# A helical minibinder against a Penicillium Mrr domain protein

The surface covered by this minibinder lay mainly along helices near the two ends of the target chain, together with neighboring loops. It combined aliphatic side chains with glutamines and charged residues. The target was a restriction endonuclease type IV Mrr domain-containing protein from Penicillium, and the binder had 66 residues.

Target sequence: MYGIWNAILALQFPVAQGYIIRPQDRHTSQSGEQGFSDLHVFQYRNNATNADKFLIVQCKRAGTETQNAVWEQAVDQLSRYLSATHGKRRPAARTPVYGIAAVGRYVRVYKYNDVNQMVLNWVPKGMRWKMWNLKDHPQQIQRILDHILNNH

Starting binder sequence: HKLTKEEKKERNANRKAILKGLKELIKALKAILAAIGGDADPALKQEIDDLEAFYSWLAYVVKAND

Folding the sequences together gives this model.
């Protein structure tokens, strides 16, 4: 499961364009949950020593998608990580930043809000916000990923 | 950053290569699960289901970009 999103991101965000994906496991000892992985996506531009983190994917165990607490934990983690990186940005530096919660094959998508310093429900214009399924909604997931690639 | 036409073509070629390997992996894992009894390893069954979901997404994306 966790490697699947790493592969999706690597296919979507090519290293030849400066994209780097960093798998991180920040919760191995605190919650008693094992195998959680955070995937942090950066782009290195203009020979900069700093990379722009524009996407985090938070993966949770399959079979827990009906538990609101699992989704709330994922949203809280996305918000904490993104606000730690971006929460002091000047308005002119507020490039779009995104969060994905993936519980098994199920997917919810968010965008970082600089005013509230948290992620909010988000999808591209013309889509309904909902829980996506990687198997059943491949077109919608690909449309979301393409939007993120082109708008960050 | 917008990808060039050539970069998009290379990306889809990489997707096709992964799709081929993924199909063979799923086939092999299903044979293992069948050999041990379909309910004998719930973790393997879940991994196969997840890989099939990934295969479905990747197959759609490859076809949509041909």
């Amino acid at each position: 499961m966790y490697g699947i999103w790493n592969a999706i991101l690597a296919l979507q965000f090519p290293v030849a364009q400066g994209y780097i994906i960093r798998p991180q496991d920040r919760h191995t000892s605190q919650s008693g949950e094992q195998g959680f992985s955070d995937l942090h996506v950066f782009q290195y531009r203009n020979n900069a020593t700093n990379a722009d983190k524009f996407l985090i994917v938070q993966c949770k165990r399959a079979g827990t998608e009906t538990q609101n607490a699992v989704w709330e934990q994922a949203v809280d983690q996305l918000s904490r990580y993104l606000s730690a990186t971006h929460g002091k940005r000047r308005p002119a530096a507020r490039t779009p930043v995104y969060g994905i919660a993936a519980v098994g094959r199920y997917v919810r998508v968010y965008k970082y809000n600089d005013v509230n310093q948290m992620v909010l429900n988000w999808v591209p214009k013309g889509m309904r916000w909902k829980m996506w399924n990687l198997k059943d909604h491949p077109q919608q997931i690909q449309r979301i990923l393409d939007h993120i690639l082109n708008n960050h | 950053h917008k990808l060039t036409k050539e970069e998009k073509k290379e990306r889809n070629a990489n997707r096709k290569a992964i799709l081929k390997g993924l199909k063979e992996l799923i086939k092999a894992l299903k044979a293992i699960l069948a050999a041990i009894g379909g309910d004998a390893d719930p973790a393997l069954k879940q991994e196969i289901d997840d890989l099939e979901a990934f295969y479905s997404w990747l197959a759609y994306v490859v076809k949509a970009n041909d």

All structures and effects on binding described here were computational predictions, and none was measured.

Binder helix 2 ran from target M1 and A62, across I4, A7, I8 and L134, to P138 and Q142. Helix 1 and the loop before it met target L11, Q12, Q17 and L149. Each variant was made from the best design so far, called the reference, and compared with it.

## Helix 2 over the target's amino terminus

The substitution F54W was predicted to impair binding. In the starting design, binder F54 rested against target I4, A7 and I8. The variant could not be placed reliably on the target, so crowding by the larger indole ring was only a possible explanation.

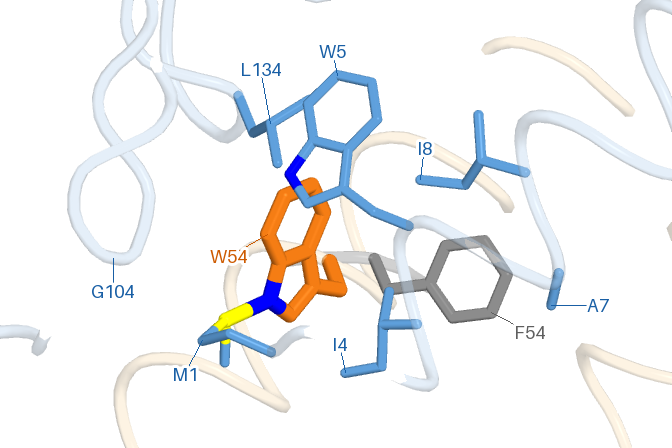
F54W near target I4, A7, I8 and L134, with the old side chain in gray, the new one in orange and target residues in blue. Throughout, dashed lines are the polar contacts of just the one model drawn; the text follows the consensus of the predictions, so the two can differ.

With F54G, predicted affinity was also lower, and the binding arrangement was again uncertain. Glycine removed the ring that had covered target I4, A7 and I8, and its flexibility may also have weakened the helix.

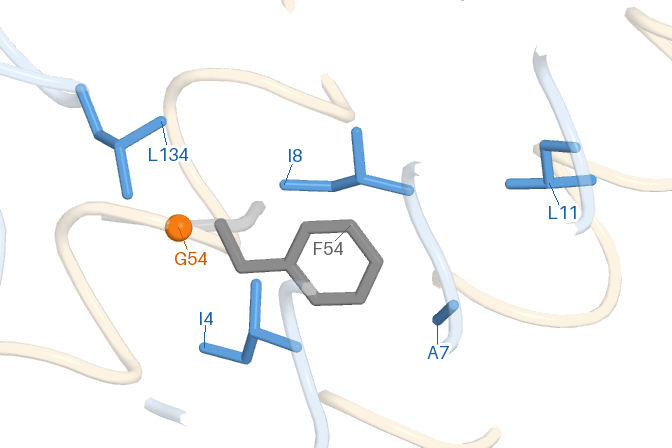
F54G beside target I4, A7, I8, L11 and L134.

L51A lowered predicted affinity as well. Binder L51 had leaned on target I4 from about a helical turn before F54. Alanine was probably too short to do the same, although no dependable model of the complex emerged to show it.

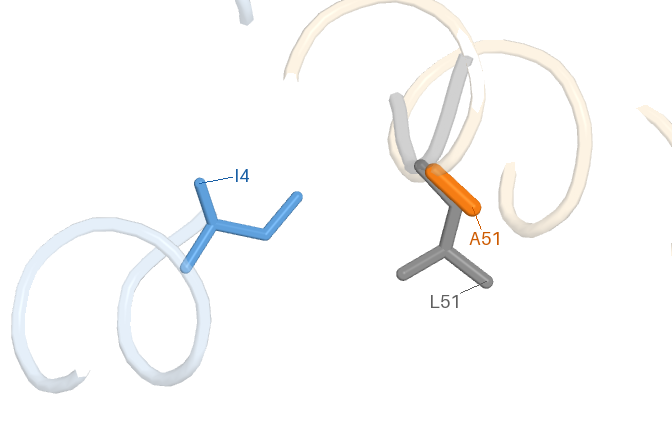
L51A next to target I4.

D50L was predicted to improve binding greatly. The binder's aspartate had contacted only target M1, whereas leucine also reached I4, G104 and R105. A nonpolar side chain plausibly suited this site because it could cover methionine, isoleucine and the hydrocarbon stem of arginine without the cost of stripping water from a carboxylate.

Contacts shifted elsewhere too: binder R11 gained hydrogen bonds to the backbone of target L11 and Q12, and the backbone of binder H1 replaced E7 as the hydrogen-bond partner of target Q17. The D50L variant became the reference.

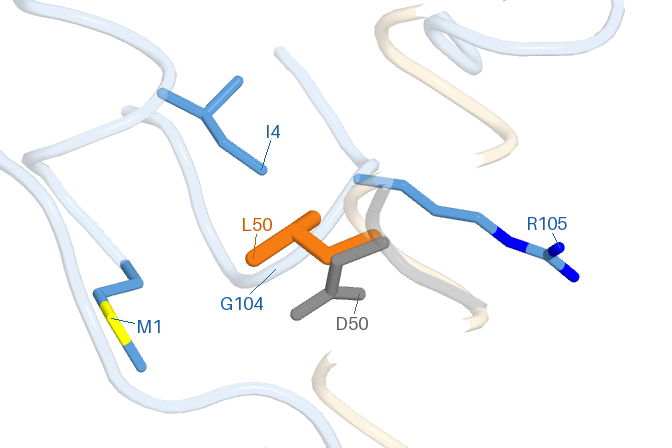
D50L among target M1, I4, G104 and R105.

## The binder's amino terminus and the surroundings of target L11

H1F+R15S gave a much lower predicted affinity. Binder F1 lacked the backbone hydrogen bond to target Q17 and only grazed N150, while S15, like the arginine before it, hardly reached target L11. Binder R11 also lost its bonds to the target backbone. The loss could not be assigned to either substitution alone.

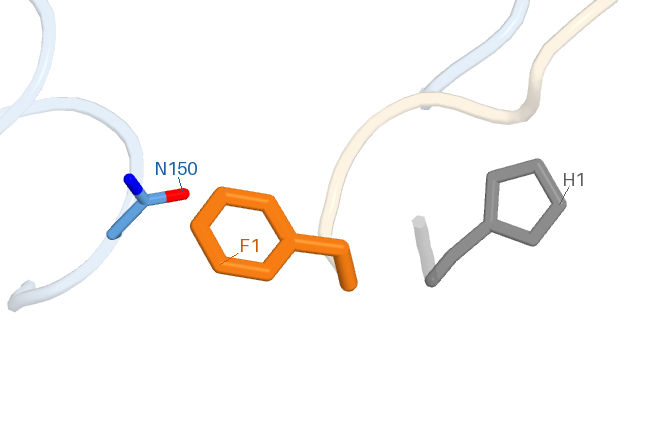
H1F near target N150, with the old binder superimposed on the new pose.

L58I was predicted to impair binding severely. Both side chains made only marginal contact with target L11, so the local contacts did not explain the result. Isoleucine branches next to the backbone and favors helices less than leucine, which may have altered how the binder sat. The reference's hydrogen bonds from binder H1 and R11 were lost.

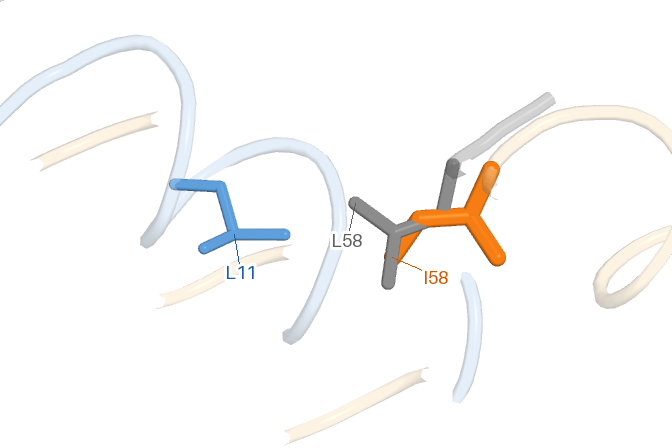
L58I beside target L11.

## The aromatic face of helix 2

F54G, now combined with L50, left predicted affinity far below that of the reference. Phenylalanine had spanned target I4, A7, I8 and L11, whereas glycine merely skirted I4 and L134. The leucine a turn away evidently could not make up for uncovering this nonpolar patch.

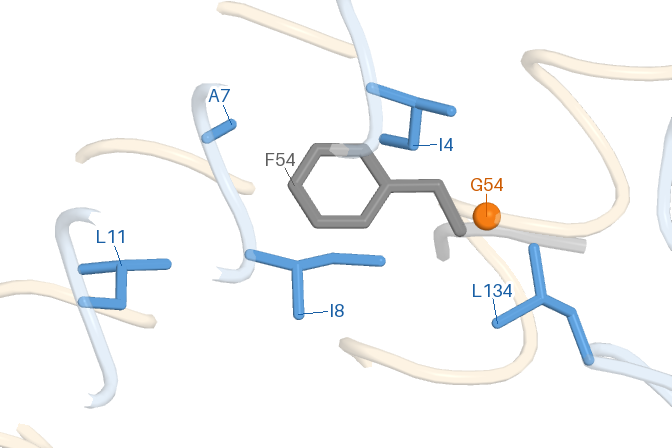
F54G with target I4, A7, I8, L11 and L134.

For F54G+W57F, predicted affinity was again much lower. Binder G54 left the same patch uncovered. At position 57, phenylalanine kept most of tryptophan's neighbors, including target I8, L134 and P138, and added I141, but lost L11 and the hydrogen bond to Q142. Because F54G alone had been so costly, the pair revealed little about W57F.

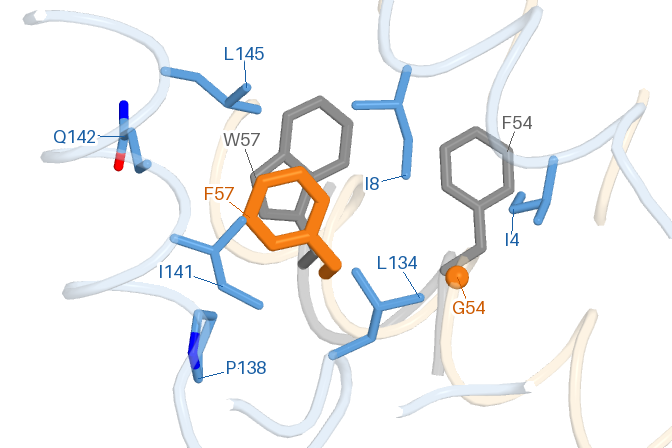
F54G+W57F facing target I4, I8, L134, P138, I141 and Q142.

W57F+L58I was also predicted to impair binding strongly. Binder F57 lay against target I8, L134, P138 and I141, giving up tryptophan's contacts with L11, Q142 and L145, and I58 remained at the fringe of target L11. Once more W57F accompanied a substitution that was unfavorable alone, leaving its own effect unresolved.

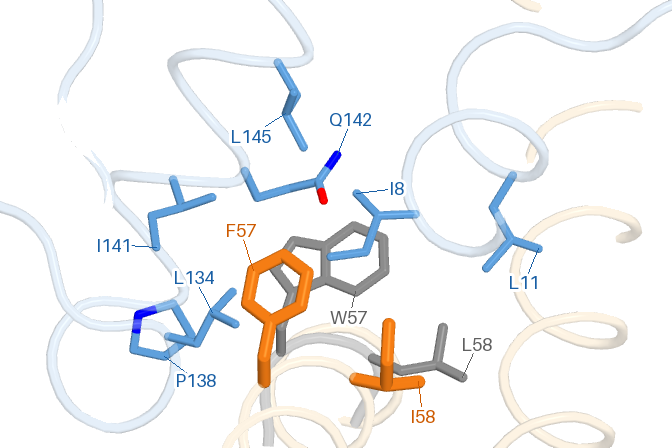
W57F+L58I near target I8, L11, L134, P138, I141 and Q142.

## Around target M1

E47R reduced predicted affinity sharply. Glutamate and arginine alike only brushed target M1. Farther away, binder R11 lost its contact with target P14 and its hydrogen bonds to the target backbone, but nothing in the contacts clearly linked the charge reversal to so large an effect.

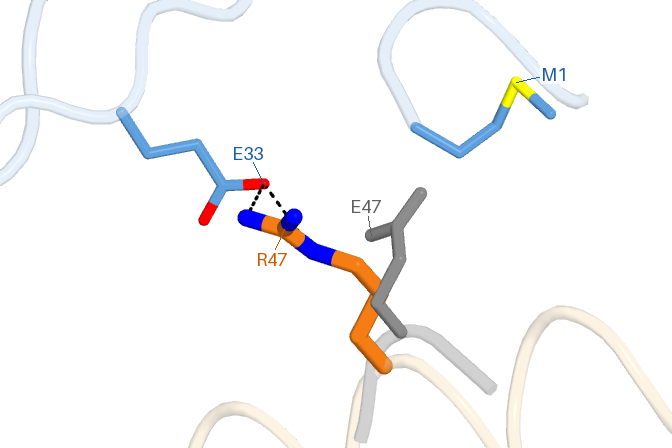
E47R with target M1 and E33.

Predicted affinity was lower with L50F. The ring retained leucine's contacts with target M1, I4, G104 and R105 and added L134. However, binder F54 parted from target L11, and hydrogen bonds from binder S56 to the backbone of target K135 and from binder H1 to target Q17 disappeared. The bulkier residue may have gained local contact at the expense of the wider fit.

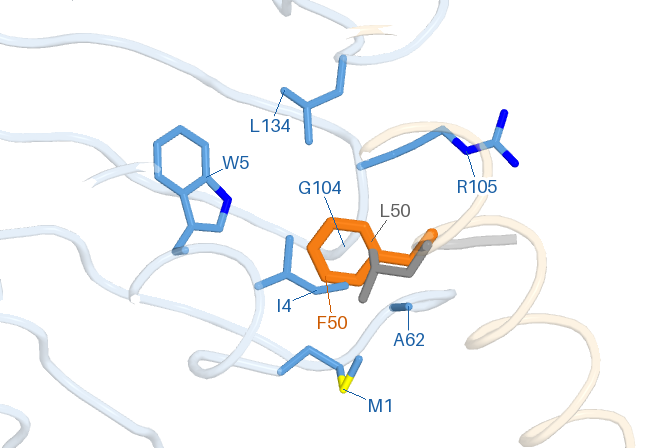
L50F among target M1, I4, G104, R105 and L134.

## Both binder helices along the target's first helix

I18V+W57F was predicted to improve binding. On binder helix 1, V18 settled against target L11, which the larger isoleucine had scarcely reached. On helix 2, F57 kept target I8, L134 and P138 and gained I141, while releasing L11, L145 and Q142, including the hydrogen bond. Binder R11 exchanged its bonds to the target backbone for a hydrogen bond to Q12 and a salt bridge with D146, so those backbone bonds were apparently dispensable.

The smaller side chains may together have allowed a closer fit, but neither was tried alone. Both were carried forward with L50 in the new reference.

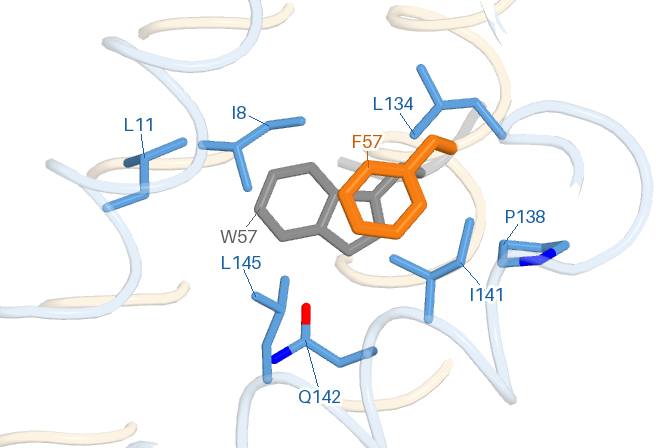
W57F with target I8, L11, L134, P138, I141, Q142 and L145.

On this reference, E47R left predicted affinity about the same. Neither side chain held a lasting contact with the target. The contrast with its earlier large penalty suggested that the effect of this charge reversal depended on the rest of the design.

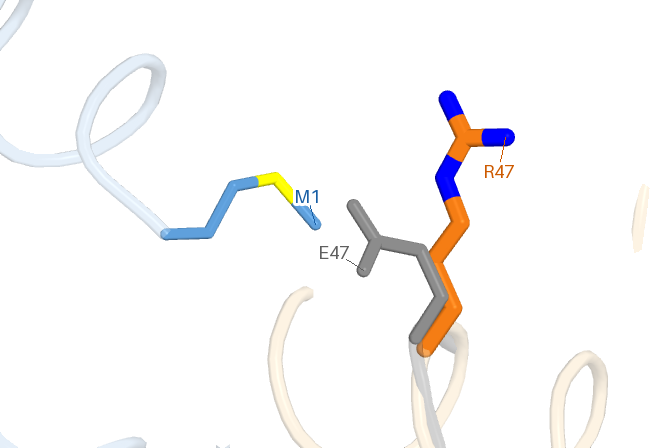
E47R near target M1.

E24R+L58I brought a steep fall in predicted affinity. Binder position 24 had no persistent target contact with either charge. Binder L58, however, now sat against target L11, and isoleucine kept little of that contact. This offered a possible cause without excluding a contribution from E24R.

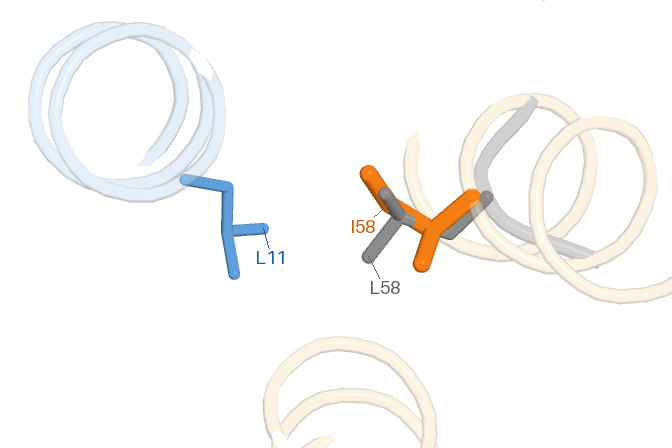
L58I next to target L11.

F54I was predicted to impair binding greatly. Where the binder's phenylalanine had covered target I4, A7 and I8, isoleucine held only I4, and binder L50 lost its own contact with that residue. Taken with the glycine and tryptophan variants, this suggested that the site favored the size and flat shape of a phenyl ring, beyond simple hydrophobicity.

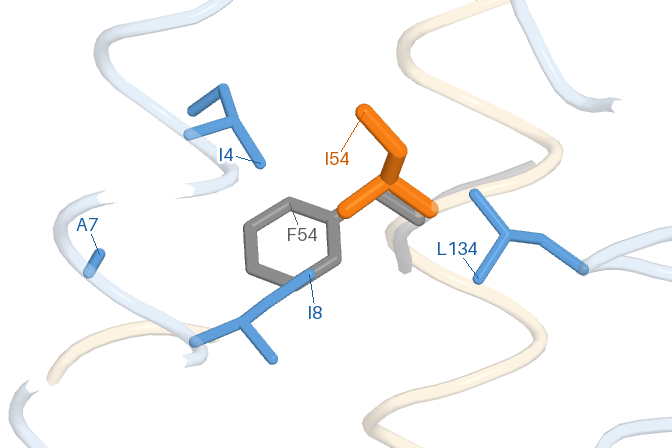
F54I over target I4, A7, I8 and L134.

## The edge formed by target L11, Q12 and P14

Predicted affinity was far lower for R11Y+N14F. Binder Y11 contacted target L11 and P14 but lacked arginine's hydrogen bond to Q12 and salt bridge with D146. Binder F14 engaged target L11 more fully than asparagine had, while binder V18, L3 and E7 lost their respective contacts with target L11, L149 and Q17. The added rings may have displaced helix 1, though their separate effects remained unknown.

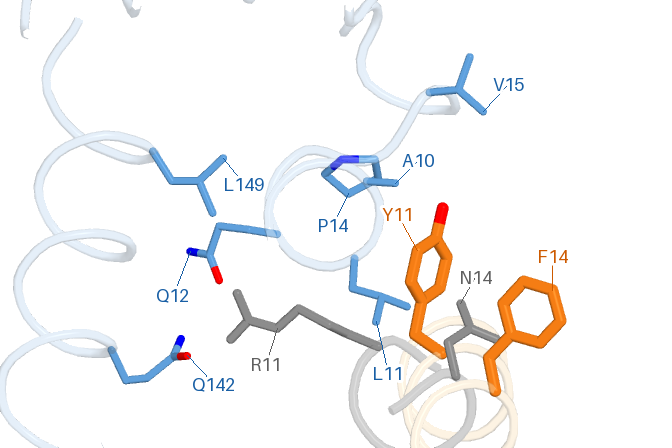
R11Y+N14F near target L11, Q12, P14 and L149.

L58I alone was predicted to impair binding relative to this reference. Leucine's contact with target L11 dwindled to a glancing one, again consistent with a poorer fit for a side chain branched near the backbone. The penalty was smaller than for E24R+L58I, hinting that E24R had added a cost that the contacts did not explain.

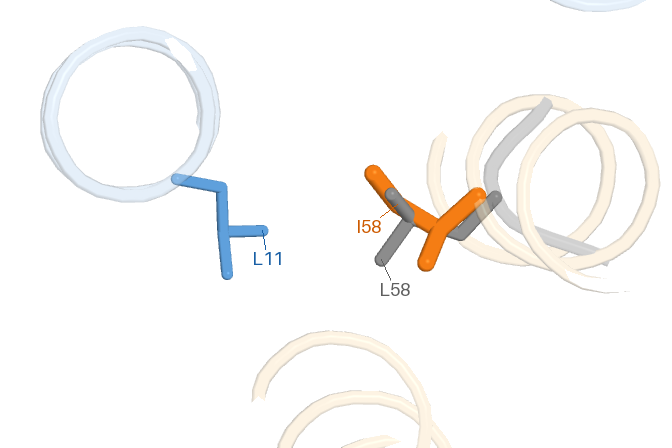
L58I alongside target L11.

With R11M+E47R, predicted affinity was essentially unchanged. Binder M11 lay against target Q12 and P14, replacing arginine's contact with L11 and its polar bonds to Q12 and D146. Position 47 still had no stable partner. Since E47R alone had been neutral on this reference, the salt bridge appeared replaceable, perhaps because a flexible nonpolar chain supplied comparable contact.

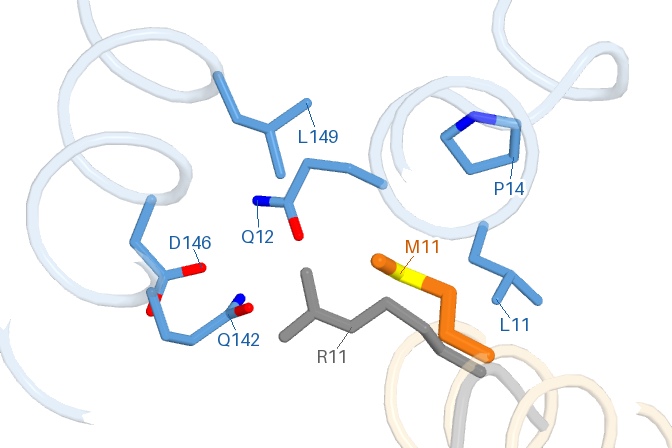
R11M among target L11, Q12, P14 and D146.

## The interface as a whole

The best design carried I18V+D50L+W57F. Its predicted affinity was far higher than that of the starting binder, and its interface was modelled with confidence.

Final binder sequence: HKLTKEEKKERNANRKAVLKGLKELIKALKAILAAIGGDADPALKQEIDLLEAFYSFLAYVVKAND

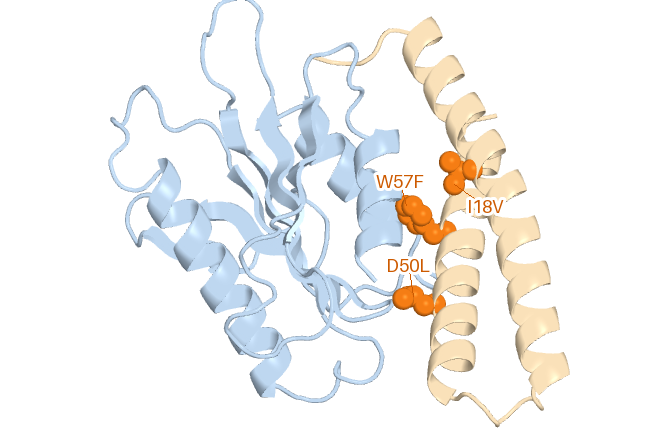
The final complex, with the target in pale blue, the binder in pale orange and the side chains changed by I18V+D50L+W57F as orange spheres.

The predictions favored a continuous, closely fitted nonpolar face on binder helix 2. Leucine suited position 50, against target M1, I4, G104 and R105, and also positions 51 and 58, against I4 and L11 respectively. Phenylalanine was preferred to every alternative tried at position 54, over target I4, A7 and I8. Phenylalanine at 57, against target I8, L134, P138 and I141, was favored together with valine at 18, against target L11. At the edge, binder position 11 accepted a long, flexible side chain, either arginine or methionine.

The predictions argued against shortening binder L51, replacing F54, placing aspartate or phenylalanine at 50, or using isoleucine at 58. They also disfavored H1F+R15S and R11Y+N14F, and arginine at 47 was neutral at best. Overall, they favored nonpolar side chains matched in size and shape to each site over added bulk.